# Design review: a helical minibinder against NanR

The starting design is a 78-residue minibinder that lays its first and third helices against a largely helical surface of NanR, a transcriptional regulator from Eubacteriales. All structures and binding effects here are model predictions, and experiments could show otherwise.

Target sequence: MLQLNKVSMRTQVYEIIKQKILSQEYDWGDQIRILPLCKELGVSNTPVREALSLLEMEGLVTSSLNSRVKVVEMTESLNNEMNQIFLVLISGSYQLCVVKNITSKLRIMLEKALEKQQKSLDKDIATSIHAALAFDRCFVDVIGNEKLSRAFEEQYTLLFLLARYNYQKAALNREDNIKEHVQILDAIRACEHELVHQLLIQHFDKHVD

Starting binder: SSRRLRRELIRALRRMIRLLQNILRRLQSRGSSSSGSGSSSSSSSASSASRRRILAIARRLLRALRELLAEAEEEEEQ

Computed backbone of the complex, before any changes:
């Protein structure tokens, strides 16, 4: 077993497990069994254990009794906390757009992203979530600041799982998400910046009693 | 003018930093003081790992905002 191959295998196994979580092949609280996974992927247990350690550091899996590894299960508290951080990033980025006088560029980007999101309704839920997040990403990317774009990227996997969690609770509907994005875009077109902030606050409040 | 625009940028960055600091305080308080406010021990373990990731994201965003603020404040003084 070469060191180069070991590092490459770890990265490949990491991405495979991550995609299984994102696609719901592994669902909330599912146990990830190391030996079957080794057989499926044709690798030893070392790169699998290393990949699982990386996923645990990201909060996507947890280790429990008898070293069992399970997919994380979102809670309402963590859902709310992540939405608040995302709200700061998106709403703050909008404030920067207003101050920098680039809201027209943002509007054009959002119009294209919204059209793509509307077309995603004929696709699976994962495609729709990616399209919805691409709309939100426009607020950050238009600024052209790499540190802010990285902050969005670092949240992306959790934001995807958050959206899926909210769909499973029936707190999120793809058509309602589009309606909220339309309302936000209309407020931006009208230069009603305080309304944009209020709509963004409402948009990221996905709590269901 | 460019001076007015810079002052507005500084105010926006300070607002974002304050909001994020409030979030960080709540996340740190829940991790240290409250235990199982909702459910069983298994939810406590999952909550800890996810909380650590969320804290890391929040701290990195806070550093990025503080760097932007420092740059804007330095430019105003020049």
């Amino acid at each position: 077993m070469l060191q180069l191959n070991k590092v490459s295998m770890r990265t490949q196994v990491y991405e495979i497990i991550k995609q299984k979580i994102l696609s719901q092949e592994y669902d909330w609280g599912d146990q990830i069994r190391i030996l079957p996974l080794c057989k499926e992927l044709g690798v030893s247990n070392t790169p699998v254990r290393e990949a699982l350690s990386l996923l645990e550091m990201e909060g996507l899996v947890t280790s429990s009794l008898n070293s069992r590894v399970k997919v994380v299960e979102m809670t309402e508290s963590l859902n709310n906390e992540m939405n608040q951080i995302f709200l700061v990033l998106i709403s703050g980025s909008y404030q920067l757009c207003v101050v920098k006088n680039i809201t027209s560029k943002l509007r054009i980007m959002l119009e294209k992203a919204l059209e793509k999101q509307q077309k995603s309704l004929d696709k699976d839920i994962a495609t729709s979530i990616h399209a919805a997040l691409a709309f939100d990403r426009c607020f950050v990317d238009v600024i052209g600041n790499e540190k802010l774009s990285r902050a969005f990227e670092e949240q992306y996997t959790l934001l995807f799982l958050l959206a899926r969690y909210n769909y499973q609770k029936a707190a999120l509907n793809r058509e309602d998400n589009i309606k909220e994005h339309v309302q936000i875009l209309d407020a931006i077109r009208a230069c009603e910046h305080e309304l944009v902030h209020q709509l963004l606050i409402q948009h990221f409040d996905k709590h269901v009693d | 003018s460019s001076r007015r625009l810079r002052r507005e940028l500084i105010r926006a960055l300070r607002r974002m930093i304050r909001l994020l600091q409030n979030i960080l305080r709540r996340l740190q308080s829940r991790g240290s003081s409250s235990s199982g406010s909702g459910s069983s021990s298994s939810s406590s373990s999952a909550s800890s790992a996810s909380r650590r990731r969320i804290l890391a994201i929040a701290r990195r965003l806070l550093r990025a905002l503080r760097e932007l603020l420092a740059e804007a404040e330095e430019e105003e003084e020049q």

The binder's first helix runs along the target from Val99 to Glu81. Its third helix covers a nonpolar stretch of the target that includes Leu78, Met82, Ile85, Leu89 and Leu148. At the edge, binder Arg60 and Glu67 form salt bridges with target Glu154 and Lys147. Each trial mutates the baseline, the best design so far.

## 1. S50R + L61E

Binder Ser50 rests on target Leu78, and binder Leu61 on target Leu89. Carrying S50R + L61E, the binder is predicted to bind worse than the baseline. No reliable pose emerges. Burying a carboxylate among nonpolar side chains is a plausible cause, though the bulky arginine could also be responsible.

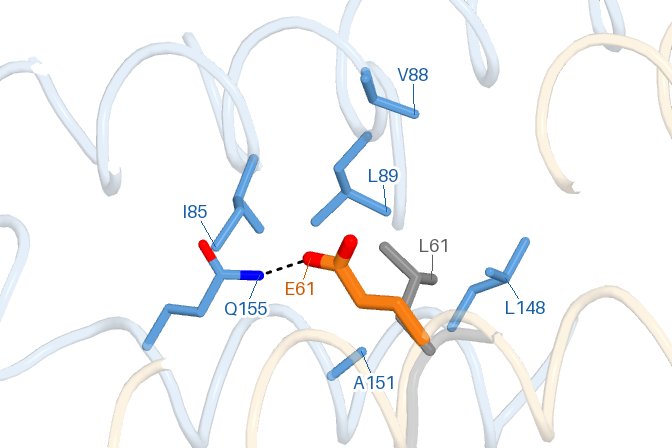
L61E beside target Ile85, Val88, Leu89 and Leu148, with the old side chain gray, the new one orange and target residues blue. Each close-up shows one of several predicted models, with close polar atoms joined by dashes; the text counts only contacts that most of the models share.

## 2. S47W

Binder Ser47 has no steady contact with the target. With S47W in place, the binder appears to match the baseline in predicted binding. The tryptophan lies against target Ser77 and Leu78, but this extra surface, probably peripheral, brings no clear gain. Ser47 stays.

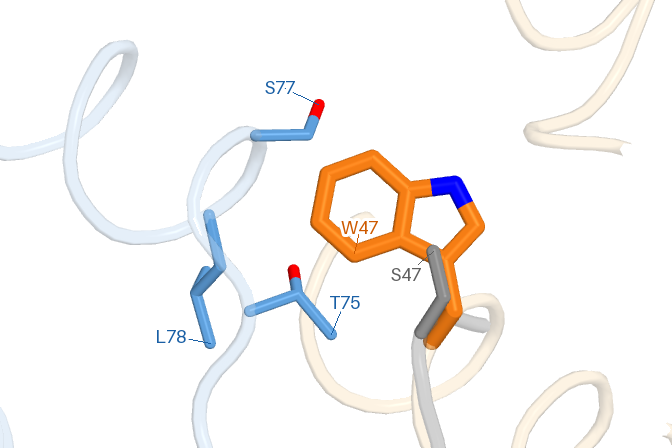
S47W near target Thr75, Ser77 and Leu78.

## 3. L68A

Binder Leu68 packs against target Asn145 and Leu148. The L68A variant is expected to bind less tightly than the baseline, and its placement becomes uncertain. Alanine is probably too short to reach Leu148, which suggests that this end of the helix needs a substantial nonpolar anchor.

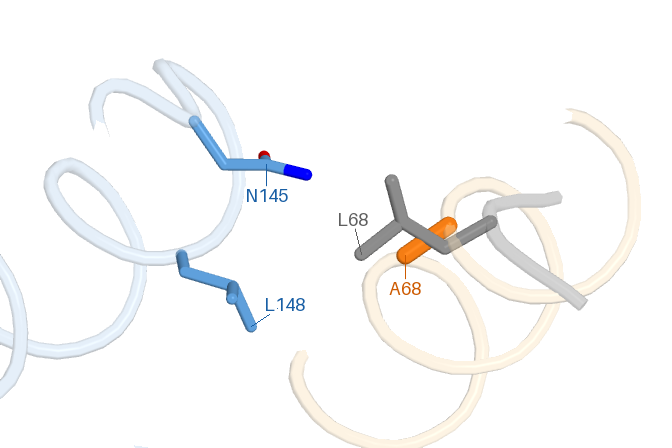
L68A with target Asn145 and Leu148.

## 4. S45A

Binder Ser45 makes no lasting target contact. Carrying S45A, the binder is computed to bind much like the baseline. Alanine does not engage the target either, so the hydroxyl seems dispensable. The mutation is not kept.

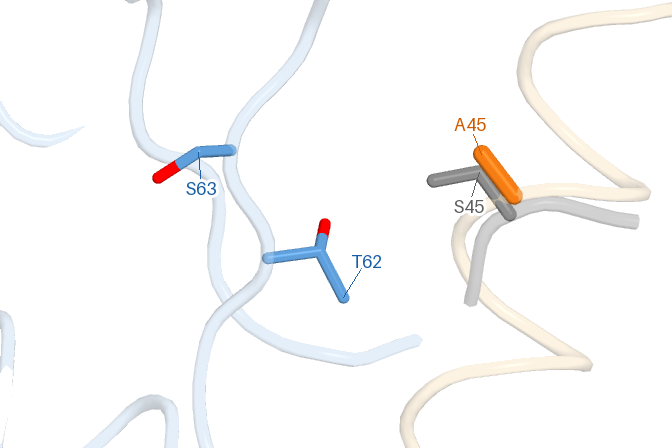
S45A near target Thr62 and Ser63.

## 5. I54W

Binder Ile54 sits against target Leu78 and Met82. With I54W in place, the binder is predicted to underperform the baseline. It no longer settles into a dependable pose. The site is nonpolar, but a rigid indole ring may be too large to fit between the helices.

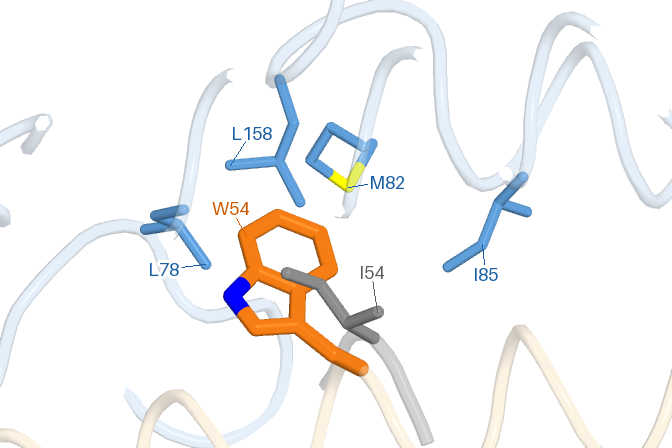
I54W among target Leu78, Met82, Ile85 and Leu158.

## 6. L19R

Binder Leu19 only grazes target Val88. The L19R variant should, by prediction, bind more tightly than the baseline, and it replaces it. Arg19 makes fuller contact with Val88. Its long aliphatic stem can likely cover the valine while the charged tip stays in water.

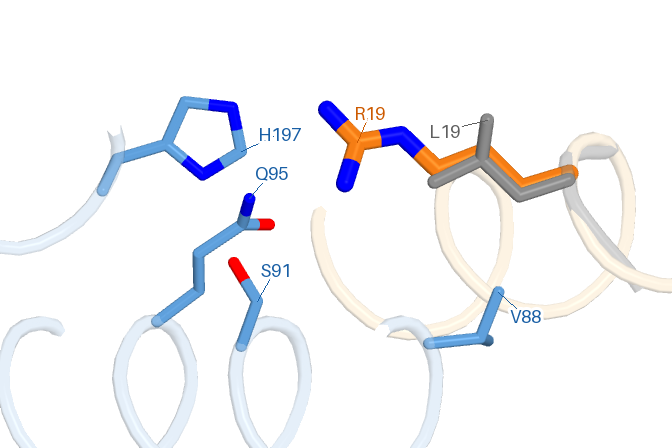
L19R with target Val88, Ser91, Gln95 and His197.

## 7. E67R + E71Q

Binder Glu67 and Glu71 both form salt bridges with target Lys147, and Glu67 also packs against it. Carrying E67R + E71Q, the binder is modelled as binding worse than the baseline. Its position on the target is unresolved. Removing both acids and putting a positive charge near the lysine probably turns attraction into repulsion, although neither mutation is tested alone.

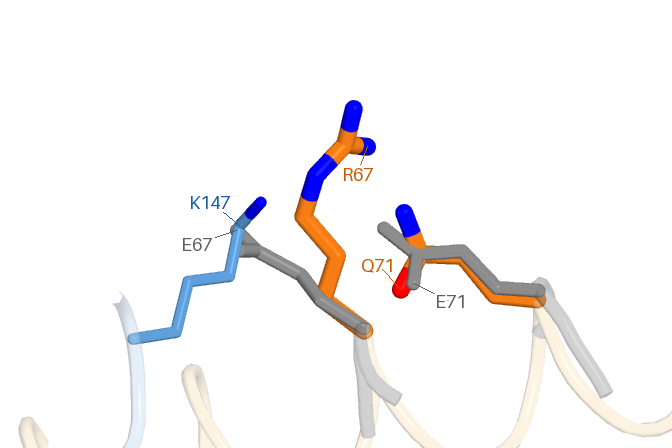
E67R + E71Q beside target Lys147.

## 8. R53H

Binder Arg53 hydrogen-bonds to the backbone of target Glu58 and packs against Glu58, Gly59 and Leu158. With R53H in place, the binder is predicted to outbind the baseline, so the mutation is kept.

His53 retains only the Gly59 contact, while binder Arg60 gains a hydrogen bond to the backbone of target Met57. Binder Leu5 leaves target Val99, and binder Ile54 leaves target Met82. A compact ring may fit here more easily, but the contacts do not explain the gain.

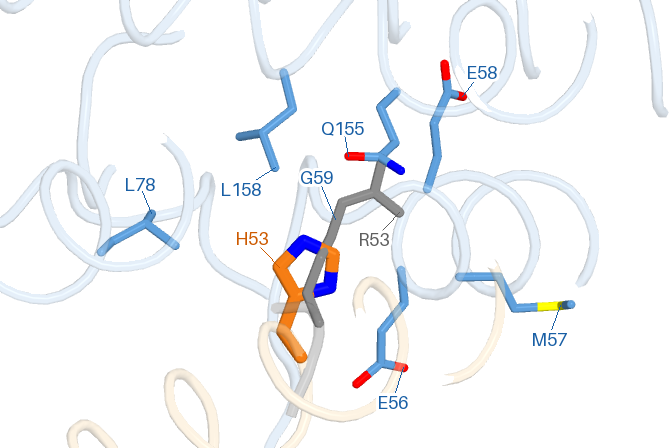
R53H with target Met57, Glu58, Gly59 and Leu158.

## 9. L9N + S40A

Binder Leu9 packs against target Leu96, while binder Ser40 has no steady partner. The L9N + S40A variant is expected to bind about as well as the baseline and is set aside. Asn9 merely brushes target Leu96, Val99 and Lys100, and Ala40 stays unengaged. Binder Arg26 gains a hydrogen bond to target Gln84. A large hydrophobe seems optional at position 9.

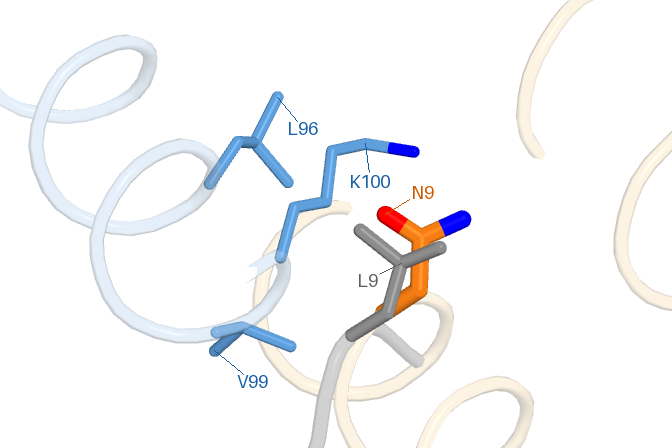
L9N near target Leu96, Val99 and Lys100.

## 10. R19H + L27F

In this baseline, binder Arg19 lightly touches target Val88 and Ser91, and binder Leu27 lies on target Glu81. Carrying R19H + L27F, the binder is predicted to bind worse than the baseline. His19 packs on Val88, Phe27 stays on Glu81, and binder Ile54 regains target Met82, so the contacts offer no clear explanation. Either the loss of arginine's charge and reach or the added bulk at position 27 could matter.

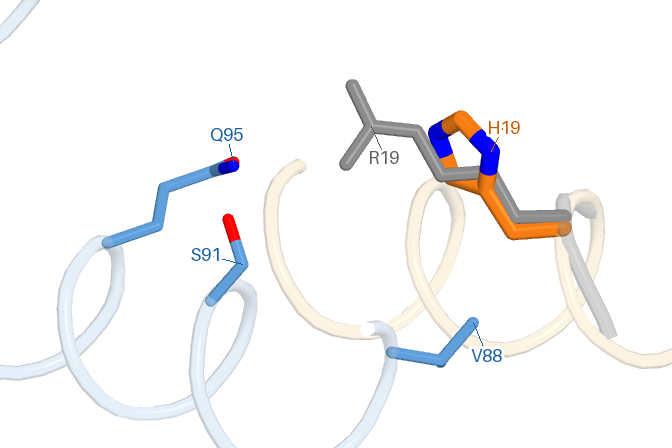
R19H with target Val88, Ser91 and Gln95.

## 11. A46H

Binder Ala46 has no consistent target contact. With A46H in place, the binder appears to equal the baseline in computed binding. His46 hydrogen-bonds to target Thr62 and packs against Thr62, Ser63, Ser64 and Lys70, while binder Arg60 loses its bond to the target's Met57 backbone. These changes may offset each other, and Ala46 stays.

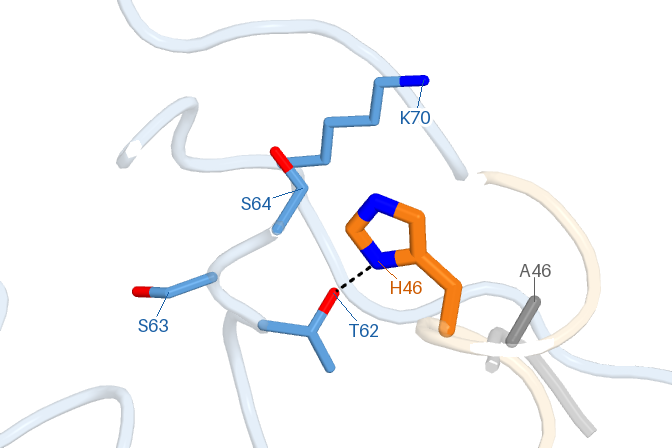
A46H with target Thr62, Ser63, Ser64 and Lys70.

## 12. M16L + I54L

Binder Met16 lies on target Gly92 and Leu96, and binder Ile54 on target Leu78 and Glu81. The M16L + I54L variant is expected to bind more tightly and becomes the baseline.

The pose shifts. Leu16 meets target Val88 and Ser91, and Leu54 nestles against target Leu78, Met82 and Ile85. Binder Ser50 gains a hydrogen bond to the target's Gly59 backbone, while binder Ile57 loses target Met82. Leucine may fit the patch that tryptophan seemed to overfill, but the credit belongs to the pair.

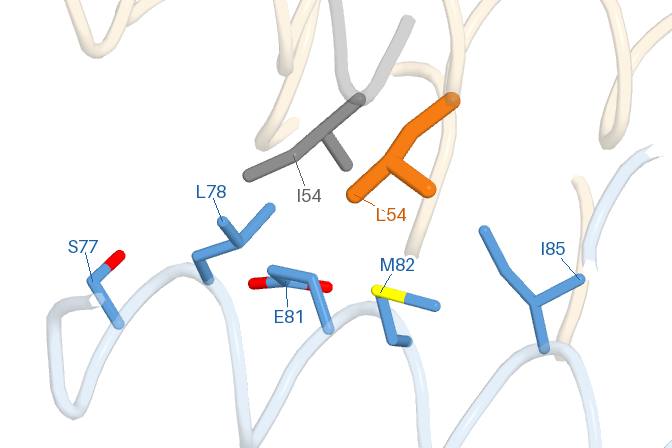
I54L among target Leu78, Glu81, Met82 and Ile85.

## 13. L16N

Binder Leu16 packs against target Val88 and Ser91. Carrying L16N, the binder is predicted to bind better than the baseline, and the mutation is carried forward. Asn16 keeps the Val88 contact, and binder Arg26 now packs against target Glu81. A small amide may suit the serine's polar surroundings, though no new hydrogen bond appears in this trial to confirm it.

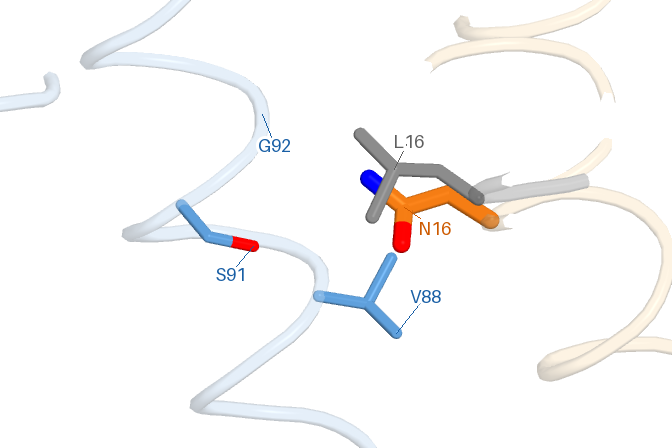
L16N with target Val88, Ser91 and Gly92.

## 14. A49S

Binder Ala49 touches target Glu56 and Thr62. With A49S in place, the binder looks level with the baseline in predicted binding. Ser49 keeps Glu56 and trades the Thr62 contact for a hydrogen bond to the target's Val61 backbone. That bond may only replace one with water. Ala49 is retained.

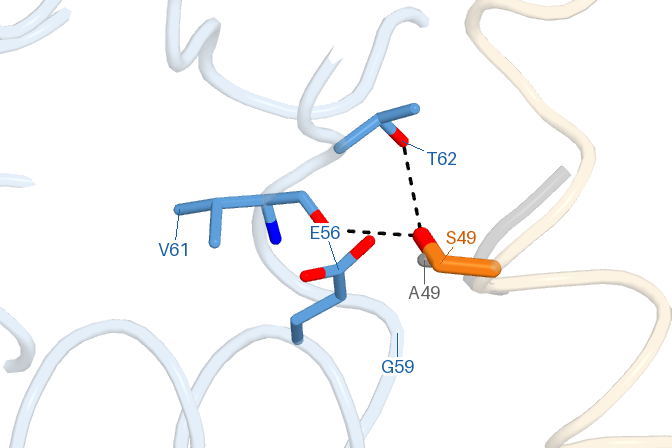
A49S near target Glu56, Val61 and Thr62.

## 15. L9A + A12N

Binder Leu9 packs against target Gln95, Leu96 and Val99, while binder Ala12 just reaches Gln95. The L9A + A12N variant is predicted to bind more tightly and takes over as the baseline.

Ala9 sits on target Gln95 and Val98. Asn12 packs against target Gln95 and His197 and hydrogen-bonds to Glu194. Binder Leu5, Arg6 and Leu13 pick up target His193, Val99 and Gly92, respectively, while binder Asn16 leaves target Val88 and binder Ser50 loses its backbone bond. The smaller residue may let the helix settle where the amide finds a partner, but their contributions are not separated.

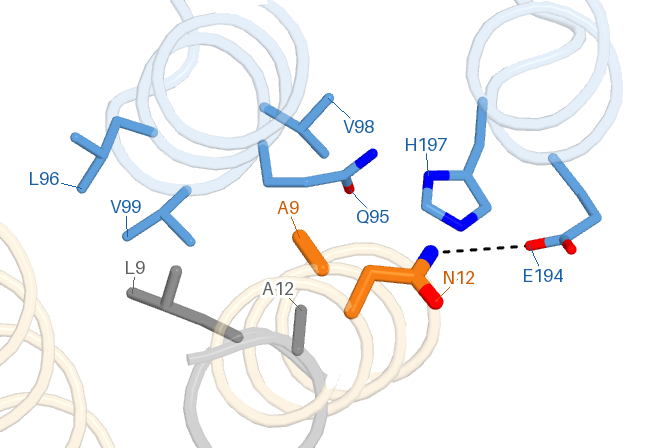
L9A + A12N with target Gln95, Val98, Glu194 and His197.

## 16. A46H + A56R

Binder Ala46 now rests on target Thr62, and binder Ala56 has no steady contact. Carrying A46H + A56R, the binder is expected to bind like the baseline, which stays unchanged. His46 hydrogen-bonds to target Ser77 and packs against Ser77 and Leu78, and Arg56 bonds to the target's Met57 backbone. Possibly cancelling these gains, binder Glu8 comes close to the like-charged target Glu194, and binder Arg26 loses its bond to target Gln84.

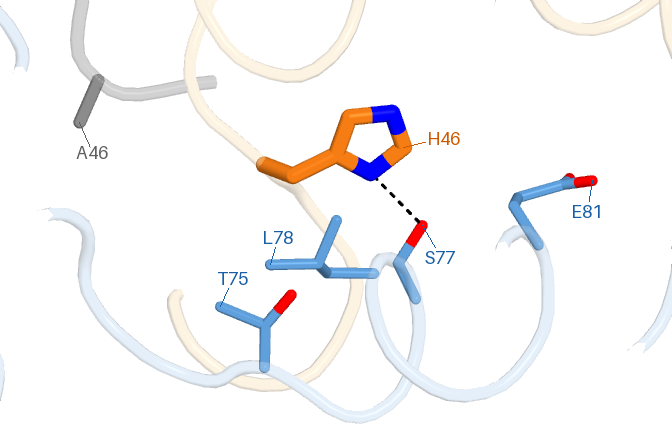
A46H near target Ser77, Leu78 and Glu81, with the old binder laid onto the new pose.

## The best design and what NanR asks of a binder

The best design comes from trial 15 and differs from the start by L9A + A12N + M16N + L19R + R53H + I54L. It is predicted to bind far better than the starting design, with a confidently modelled interface.

Final binder: SSRRLRREAIRNLRRNIRRLQNILRRLQSRGSSSSGSGSSSSSSSASSASRRHLLAIARRLLRALRELLAEAEEEEEQ

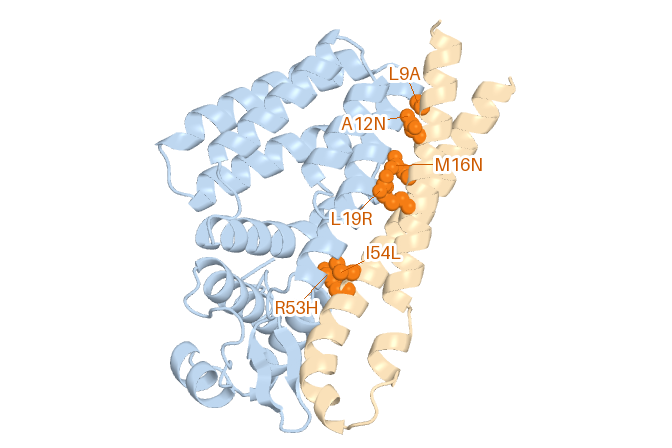
The whole final complex, with the target pale blue, the binder pale orange and side chains that differ from the start as orange spheres.

The predictions favor medium-sized aliphatic side chains along the binder's third helix. Leu54 covers target Leu78, Met82 and Ile85, Leu61 covers target Val88 and Leu89, and Leu68 covers target Leu96 and Leu148. Beside this core, they favor keeping the binder's acids near target Lys147. Histidine is preferred to arginine at binder position 53, where in the final model it hydrogen-bonds to the backbone of target Met57, Glu58 and Glu154.

The first helix favors a more polar face, with alanine at position 9 alongside Asn12, which bonds to target Glu194. In the final model, binder Asn16 hydrogen-bonds to target Ser91, and binder Arg19 lies over target Leu87 and Val88 and forms a salt bridge with Asp205.

The predictions argue against a bulky ring at binder position 54 and against shortening Leu68. On the evidence of paired mutations only, they also discourage charge at position 61 and a positive residue facing target Lys147. Added contacts from binder positions 46, 47, 49 and 56 bring no clear predicted gain.